The target is a helix-turn-helix transcriptional regulator from Endozoicomonas atrinae.

Target sequence: MITVKGNKYELDCLQVTPRQAEFIILLAEGHSQRQIAAMNGVSYQAVTARLSVVKEKLQANNAVEIVAICFAEGWMRKIQEETHG

Starting nanobody, numbered sequentially like the target: EVQLVESGGGLVQPGGSLRLSCAASGFTSRYYRMAWFRQAPGKEREGVSGILVGVNILYYADSVKGRFTISSDNAKNTVYLQMNSLRPEDTAVYYCARAREDGFPLSPTEDIAYWGKGTLVTVSS

Backbone model:
């Protein structure tokens, strides 16, 4: 199993691929799908297509619900902070 | 020409630490995926940790999560792997890798565009 860590959240790849988890983390951190495309070096359509696969797998109606399901299932969580300003 | 040069391997006692470095040259992308793989004798090469440079999305295999930390220094075009709490089973040749533009950094070798030569890490009493 692989864990994907963003700046605020981490996601365990139990039901989603690590590449899908990358997109989910970036959505949870407030990036638009166009921003995600730029950050990943792929087209906007590639992002929407990959998220559509995740929506079908998780029975989610939209990208917001994907994120909610990941938290509700315990796959995603807030990264534990240590000491920062 | 893309080149990846690893350093920092060596012999260390169990519980010790090492820091691997991978100096990268020959590319200009703002966002790119780098990874560390390892291969123990008689075993398949496995992904250890990866990073999407530019955004700092980090990837960890379960076997190293909490013990290894991947990071980058964009000014030096260098990726690091800080390895703490080392165990004998961490003994392997560690390879720096750069994934293809559309590849996942810790997937099978088909997603990797460039490999370094490797650096040996031995964890033994």
């Amino acid at each position: 199993m692989i864990t994907v860590k963003g700046n605020k959240y981490e996601l365990d790849c139990l039901q989603v691929t690590p590449r899908q988890a990358e997109f989910i983390i970036l959505l949870a951190e407030g990036h638009s799908q166009r921003q995600i495309a730029a950050m990943n070096g792929v087209s906007y359509q590639a992002v929407t297509a990959r998220l559509s696969v995740v929506k079908e797998k998780l029975q989610a109606n939209n990208a917001v619900e994907i994120v909610a399901i990941c938290f509700a299932e315990g796959w995603m969580r807030k990264i534990q902070e240590e000491t920062h300003g | 020409e893309v080149q990846l040069v690893e350093s920092g391997g060596g012999l260390v006692q169990p519980g010790g630490s090492l820091r691997l470095s991978c100096a990268a040259s020959g590319f200009t992308s703002r966002y790119y995926r780098m990874a560390w793989f390892r291969q123990a004798p008689g075993k398949e090469r496995e992904g250890v940790s990866g990073i999407l440079v530019g955004v700092n999305i980090l990837y960890y295999a379960d076997s190293v999560k909490g013990r290894f930390t991947i990071s980058s220094d964009n000014a030096k075009n260098t990726v690091y792997l800080q390895m703490n709490s080392l165990r004998p089973e961490d003994t392997a040749v560690y390879y720096c890798a750069r994934a293809r533009e559309d590849g996942f950094p810790l997937s099978p070798t088909e997603d990797i565009a460039y490999w370094g030569k490797g650096t040996l890490v031995t964890v033994s009493s």

Nothing here is measured in a lab: the structures are predicted, and each effect is judged by computation from the modelled interface.

What happens when the nanobody's tyrosine 31 goes to methionine and isoleucine 57 to tryptophan? The mutant is predicted to bind far more weakly than the starting design, which remains the baseline. Originally, Tyr31 in CDR1 rests on target Met39, and Ile57 in CDR2 on target Leu26. Tryptophan may be too bulky here, but the mutant has no reliable pose to show which swap matters.

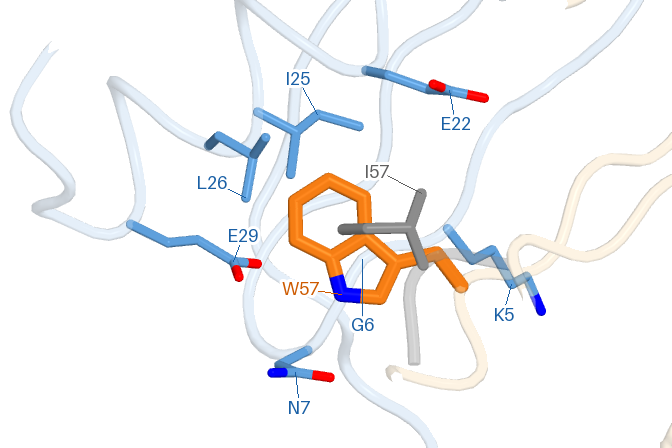
Isoleucine 57 to tryptophan near target Glu22, Ile25 and Leu26, with the old side chain gray, the new one orange and target residues blue. Dashes in these pictures mark polar contacts in a single prediction; the text follows the consensus of the predictions, so the two can differ.

How about asparagine 56 to phenylalanine with isoleucine 57 to phenylalanine? Predicted affinity is about unchanged, so neither is kept. Asn56 only grazes the target, whereas Phe56 lies against its Gly6 and Asn7. Phe57 keeps target Leu26 and adds Val4, Gly6, Glu22 and Ile25. The binder's Arg33 loses a hydrogen bond to target Asn40, which may offset the wider packing.

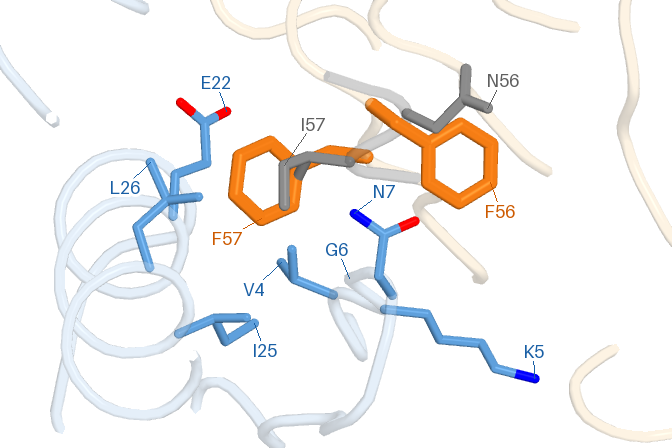
Asparagine 56 and isoleucine 57 to phenylalanine, near target Gly6, Asn7, Ile25 and Leu26.

In CDR3, what comes of aspartate 102 to glycine and glycine 103 to serine? The predicted effect is neutral, and the baseline stays. Both original residues just brush target Arg19. Ser103 does likewise, while Gly102 forms a backbone hydrogen bond to it and the binder's Phe104 now leans on it. These added contacts bring no evident benefit.

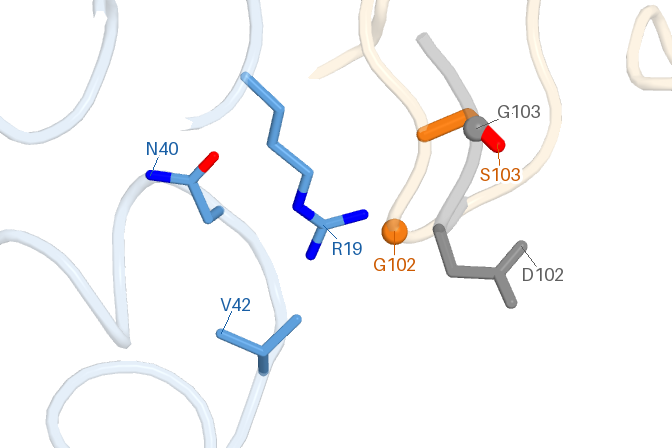
Aspartate 102 to glycine and glycine 103 to serine, near target Arg19 and Asn40.

Suppose tyrosine 31 to methionine comes with isoleucine 57 to glutamine? This is a large predicted loss, and the pair is dropped. No dependable pose replaces the old contacts with target Met39 and Leu26. Polar glutamine may suit leucine poorly, though Met31, shared with the first mutant, could also be responsible.

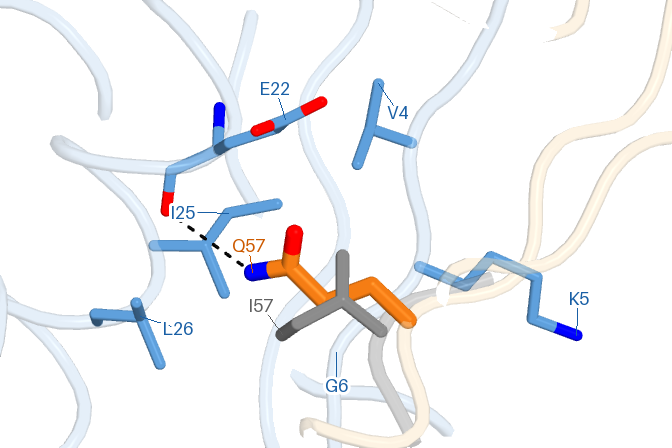
Isoleucine 57 to glutamine, near target Glu22, Ile25 and Leu26.

What does tyrosine 31 to aspartate do alongside leucine 106 to valine? Predicted affinity decreases, so the baseline holds. Short, charged Asp31 hardly reaches target Met39, where the ring used to rest. Val106 in CDR3 keeps leucine's contact with target Ile2, though with a smaller side chain. Reduced nonpolar packing at either site could explain the result.

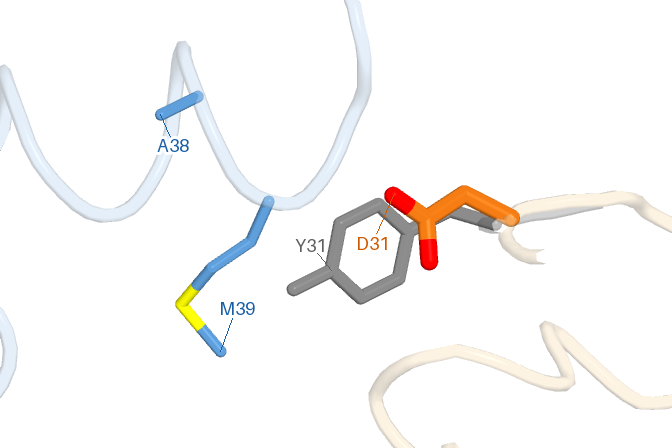
Tyrosine 31 to aspartate, near target Ala38 and Met39.

And isoleucine 57 to alanine with leucine 58 to methionine? The predicted effect is strongly negative, and both are discarded. In the baseline, Leu58 pairs its backbone with target Lys5, which methionine could also do. That suggests alanine is too small to cover target Leu26, but the mutant's pose is too uncertain to confirm it.

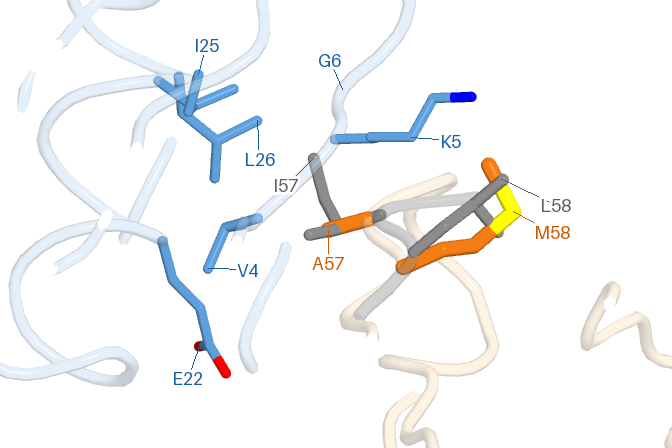
Isoleucine 57 to alanine and leucine 58 to methionine, near target Lys5 and Leu26.

Still in CDR2, what follows from leucine 52 to asparagine and leucine 58 to glutamine? This mutant is predicted to bind more tightly and becomes the baseline. Leu52 merely presses against target Glu22, while Asn52 hydrogen-bonds to both Glu22 and Asn40, as an amide can in such polar surroundings. Gln58 preserves the backbone bond to target Lys5, and the binder's Tyr31 gains packing on target Asn40 and Gly41. The new hydrogen bonds are a plausible cause, although neither swap is tested alone.

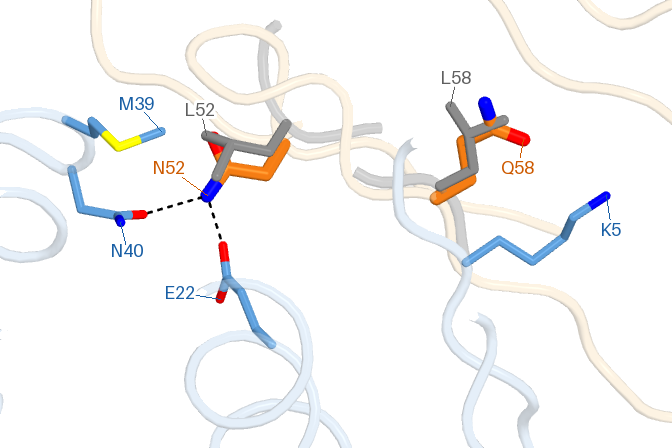
Leucine 52 to asparagine and leucine 58 to glutamine, near target Lys5, Glu22 and Asn40.

Where do glycine 103 to alanine and phenylalanine 104 to tyrosine lead? They give a predicted gain, and both are carried forward. Ala103, like glycine, only skims target Arg19. Tyr104 stays on target Pro18 but gives up Ile2, and the binder's Arg33 loses its salt bridge to target Glu22. The contacts do not explain this gain.

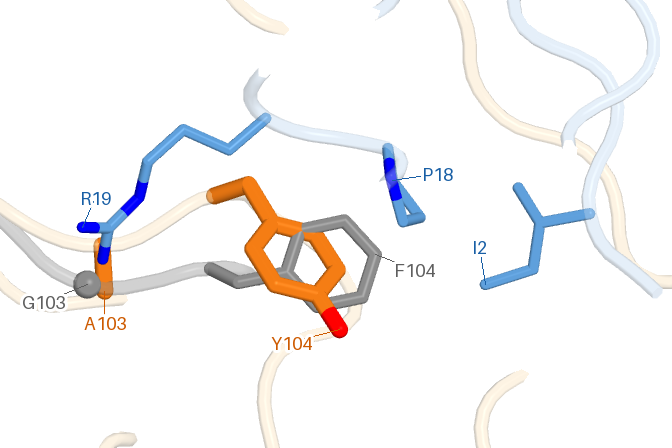
Glycine 103 to alanine and phenylalanine 104 to tyrosine, near target Ile2, Pro18 and Arg19.

On this baseline, how does isoleucine 57 to phenylalanine fare with alanine 103 to valine? The predicted effect is negative, so neither stays. Phe57 adds target Gly6 and Ile25 to isoleucine's contacts with Glu22 and Leu26. Val103 has no lasting contact, and the binder's Asp102 loses a backbone hydrogen bond to target Arg19. Since Phe57 earlier appeared in a neutral pair, branched valine disturbing CDR3 is the likelier explanation.

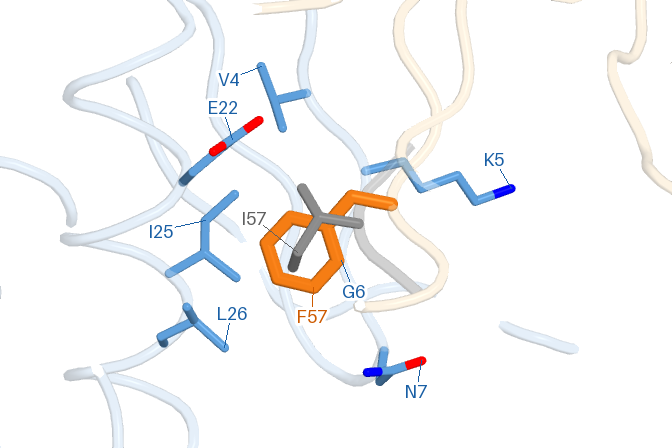
Isoleucine 57 to phenylalanine, near target Gly6, Glu22, Ile25 and Leu26.

What if tyrosine 31 goes to threonine and valine 55 to tyrosine? Predicted affinity hardly moves, and the baseline is retained. Thr31 gives up tyrosine's hydrogen bond to the backbone of target Ala38 and its packing on Met39, Asn40 and Gly41. Tyr55 in CDR2 covers target Leu26 and Met39, as valine does, while the binder's Asn52 loses its bond to target Asn40. Either the larger ring compensates, or those contacts are dispensable.

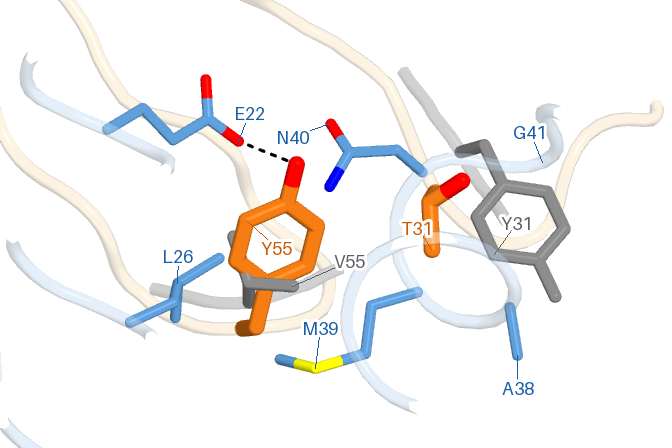
Tyrosine 31 to threonine and valine 55 to tyrosine, near target Leu26, Ala38 and Met39.

What is the effect of asparagine 52 to threonine with tyrosine 59 to isoleucine? Predicted affinity decreases sharply, no convincing pose emerges, and the pair is set aside. In the baseline, Tyr59 in CDR2 lies on target Ile2, Val4 and Pro18, and both it and Asn52 hydrogen-bond to target Glu22. Isoleucine has no hydroxyl and threonine has less reach than asparagine, so that glutamate may lose both partners.

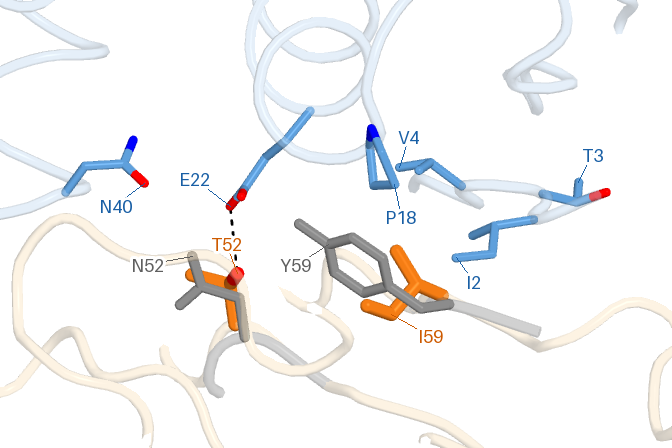
Asparagine 52 to threonine and tyrosine 59 to isoleucine, near target Val4, Pro18, Glu22 and Asn40.

How does the interface respond to tyrosine 31 to arginine and isoleucine 57 to aspartate? A large predicted loss leaves the baseline in place. Ile57 sits against target Glu22 and Leu26, so aspartate would bring a negative charge beside an acid and a nonpolar group. Arg31 also removes the ring from target Met39. With no trustworthy pose, these reasons remain conjecture.

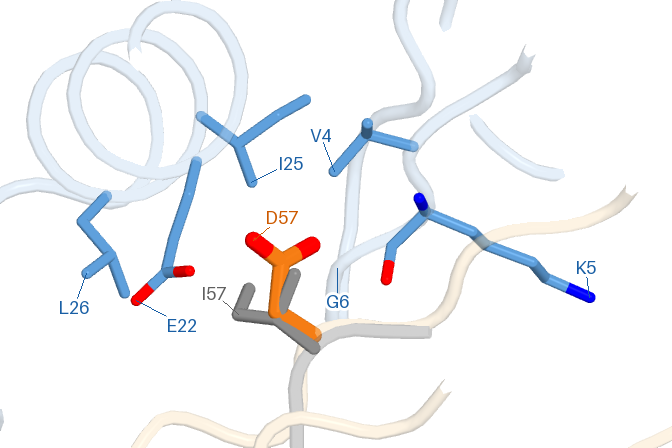
Isoleucine 57 to aspartate near target Glu22 and Leu26, with the mutant laid onto the baseline's pose.

What about tyrosine 31 to phenylalanine together with tyrosine 59 to threonine? The mutant is predicted to bind much more weakly and is not kept. Phe31 retains the packing on target Met39, Asn40 and Gly41, losing only the bond to Ala38. Thr59 still touches target Ile2 and Val4 but loses Pro18 and the hydrogen bond to Glu22. Because the Thr31 mutant gave up more at position 31 without a predicted cost, position 59 is the stronger suspect.

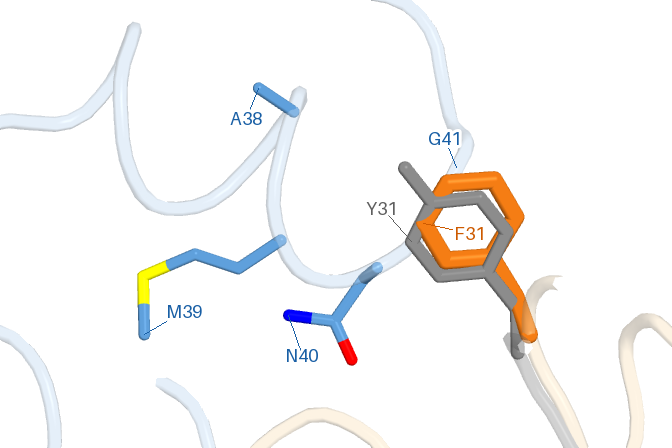
Tyrosine 31 to phenylalanine, near target Ala38, Met39, Asn40 and Gly41.

And if tyrosine 31 goes to asparagine and isoleucine 57 to arginine? The predicted effect is strongly negative, so the baseline stands. Arginine could in principle pair with target Glu22, but it replaces compact nonpolar packing on Leu26, while Asn31 offers target Met39 no ring. The pose is unreliable, and the two effects cannot be separated.

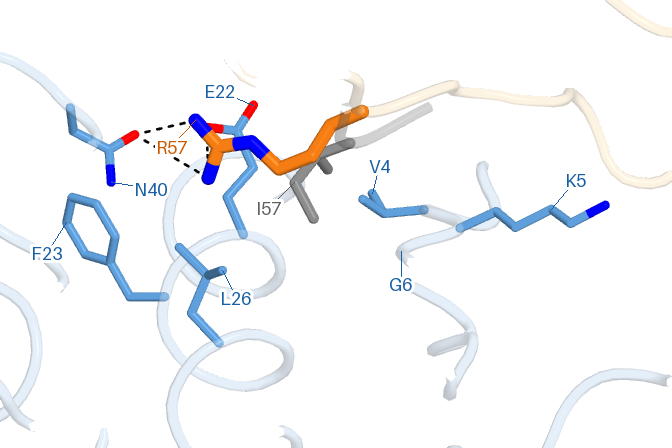
Isoleucine 57 to arginine, near target Glu22, Phe23 and Leu26.

Back in CDR3, what do tyrosine 104 to glutamate and proline 108 to glycine bring? Predicted affinity increases, making this the baseline. Where Tyr104 rests on target Pro18, Glu104 forms a salt bridge with target Arg50, hydrogen-bonds to Thr17 and the backbone of Arg19, and packs against both. The binder's Arg33 also regains its salt bridge to target Glu22. A carboxylate plausibly suits this positively charged patch. Position 108 has no steady contact before or after, though glycine may help the loop adjust.

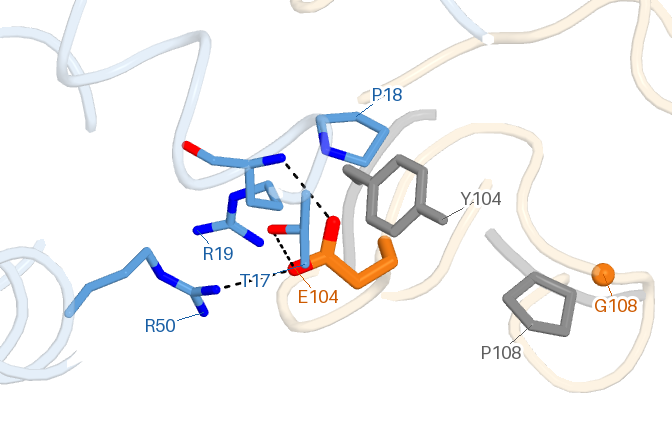
Tyrosine 104 to glutamate and proline 108 to glycine near target Thr17, Arg19 and Arg50, with the old binder laid onto the new pose.

Further along CDR3, what results from glutamate 110 to serine and aspartate 111 to glutamate? There is essentially no predicted change, and neither is adopted. Neither position holds a contact with the target before or after, which probably explains the indifference.

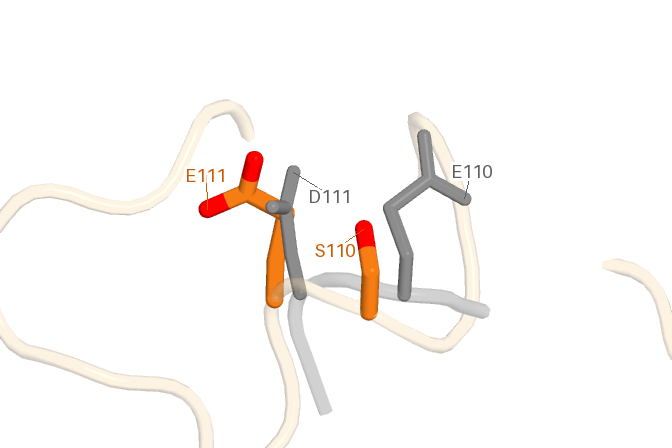
Glutamate 110 to serine and aspartate 111 to glutamate, with no target residue close enough to draw.

The best design overall carries Asn52, Gln58, Ala103, Glu104 and Gly108. Its modelled interface is confident, and it is predicted to bind far more tightly than the start.

Final sequence: EVQLVESGGGLVQPGGSLRLSCAASGFTSRYYRMAWFRQAPGKEREGVSGINVGVNIQYYADSVKGRFTISSDNAKNTVYLQMNSLRPEDTAVYYCARAREDAEPLSGTEDIAYWGKGTLVTVSS

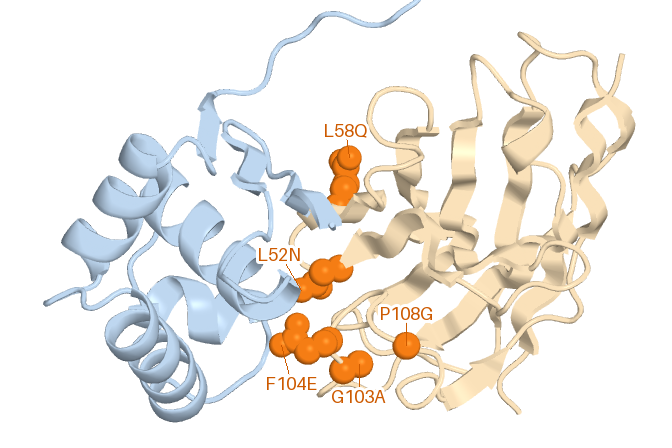
The whole final complex, with the target pale blue, the binder pale orange and side chains that differ from the start as orange spheres.

What, then, does this target want? The predictions favor backbone pairing of binder positions 58, 60 and 62 with target Lys5, Thr3 and Met1, with binder Leu106 against target Ile2. They favor surrounding target Glu22 with polar partners: asparagine at 52, arginine at 33 and tyrosine at 59, whose ring also covers a nonpolar patch. At 104 they favor glutamate, facing target Thr17, Arg19 and Arg50.

Near target Leu26 and Met39, the predictions favor isoleucine at 57, with phenylalanine possibly tolerated, and valine or tyrosine at 55. Tyrosine is the safest choice at 31, though perhaps not essential. They argue against polar, charged, tiny or very bulky residues at 57, losing the tyrosine at 59, and valine at 103. Because every swap comes in a pair, each of these side-chain preferences is an inference.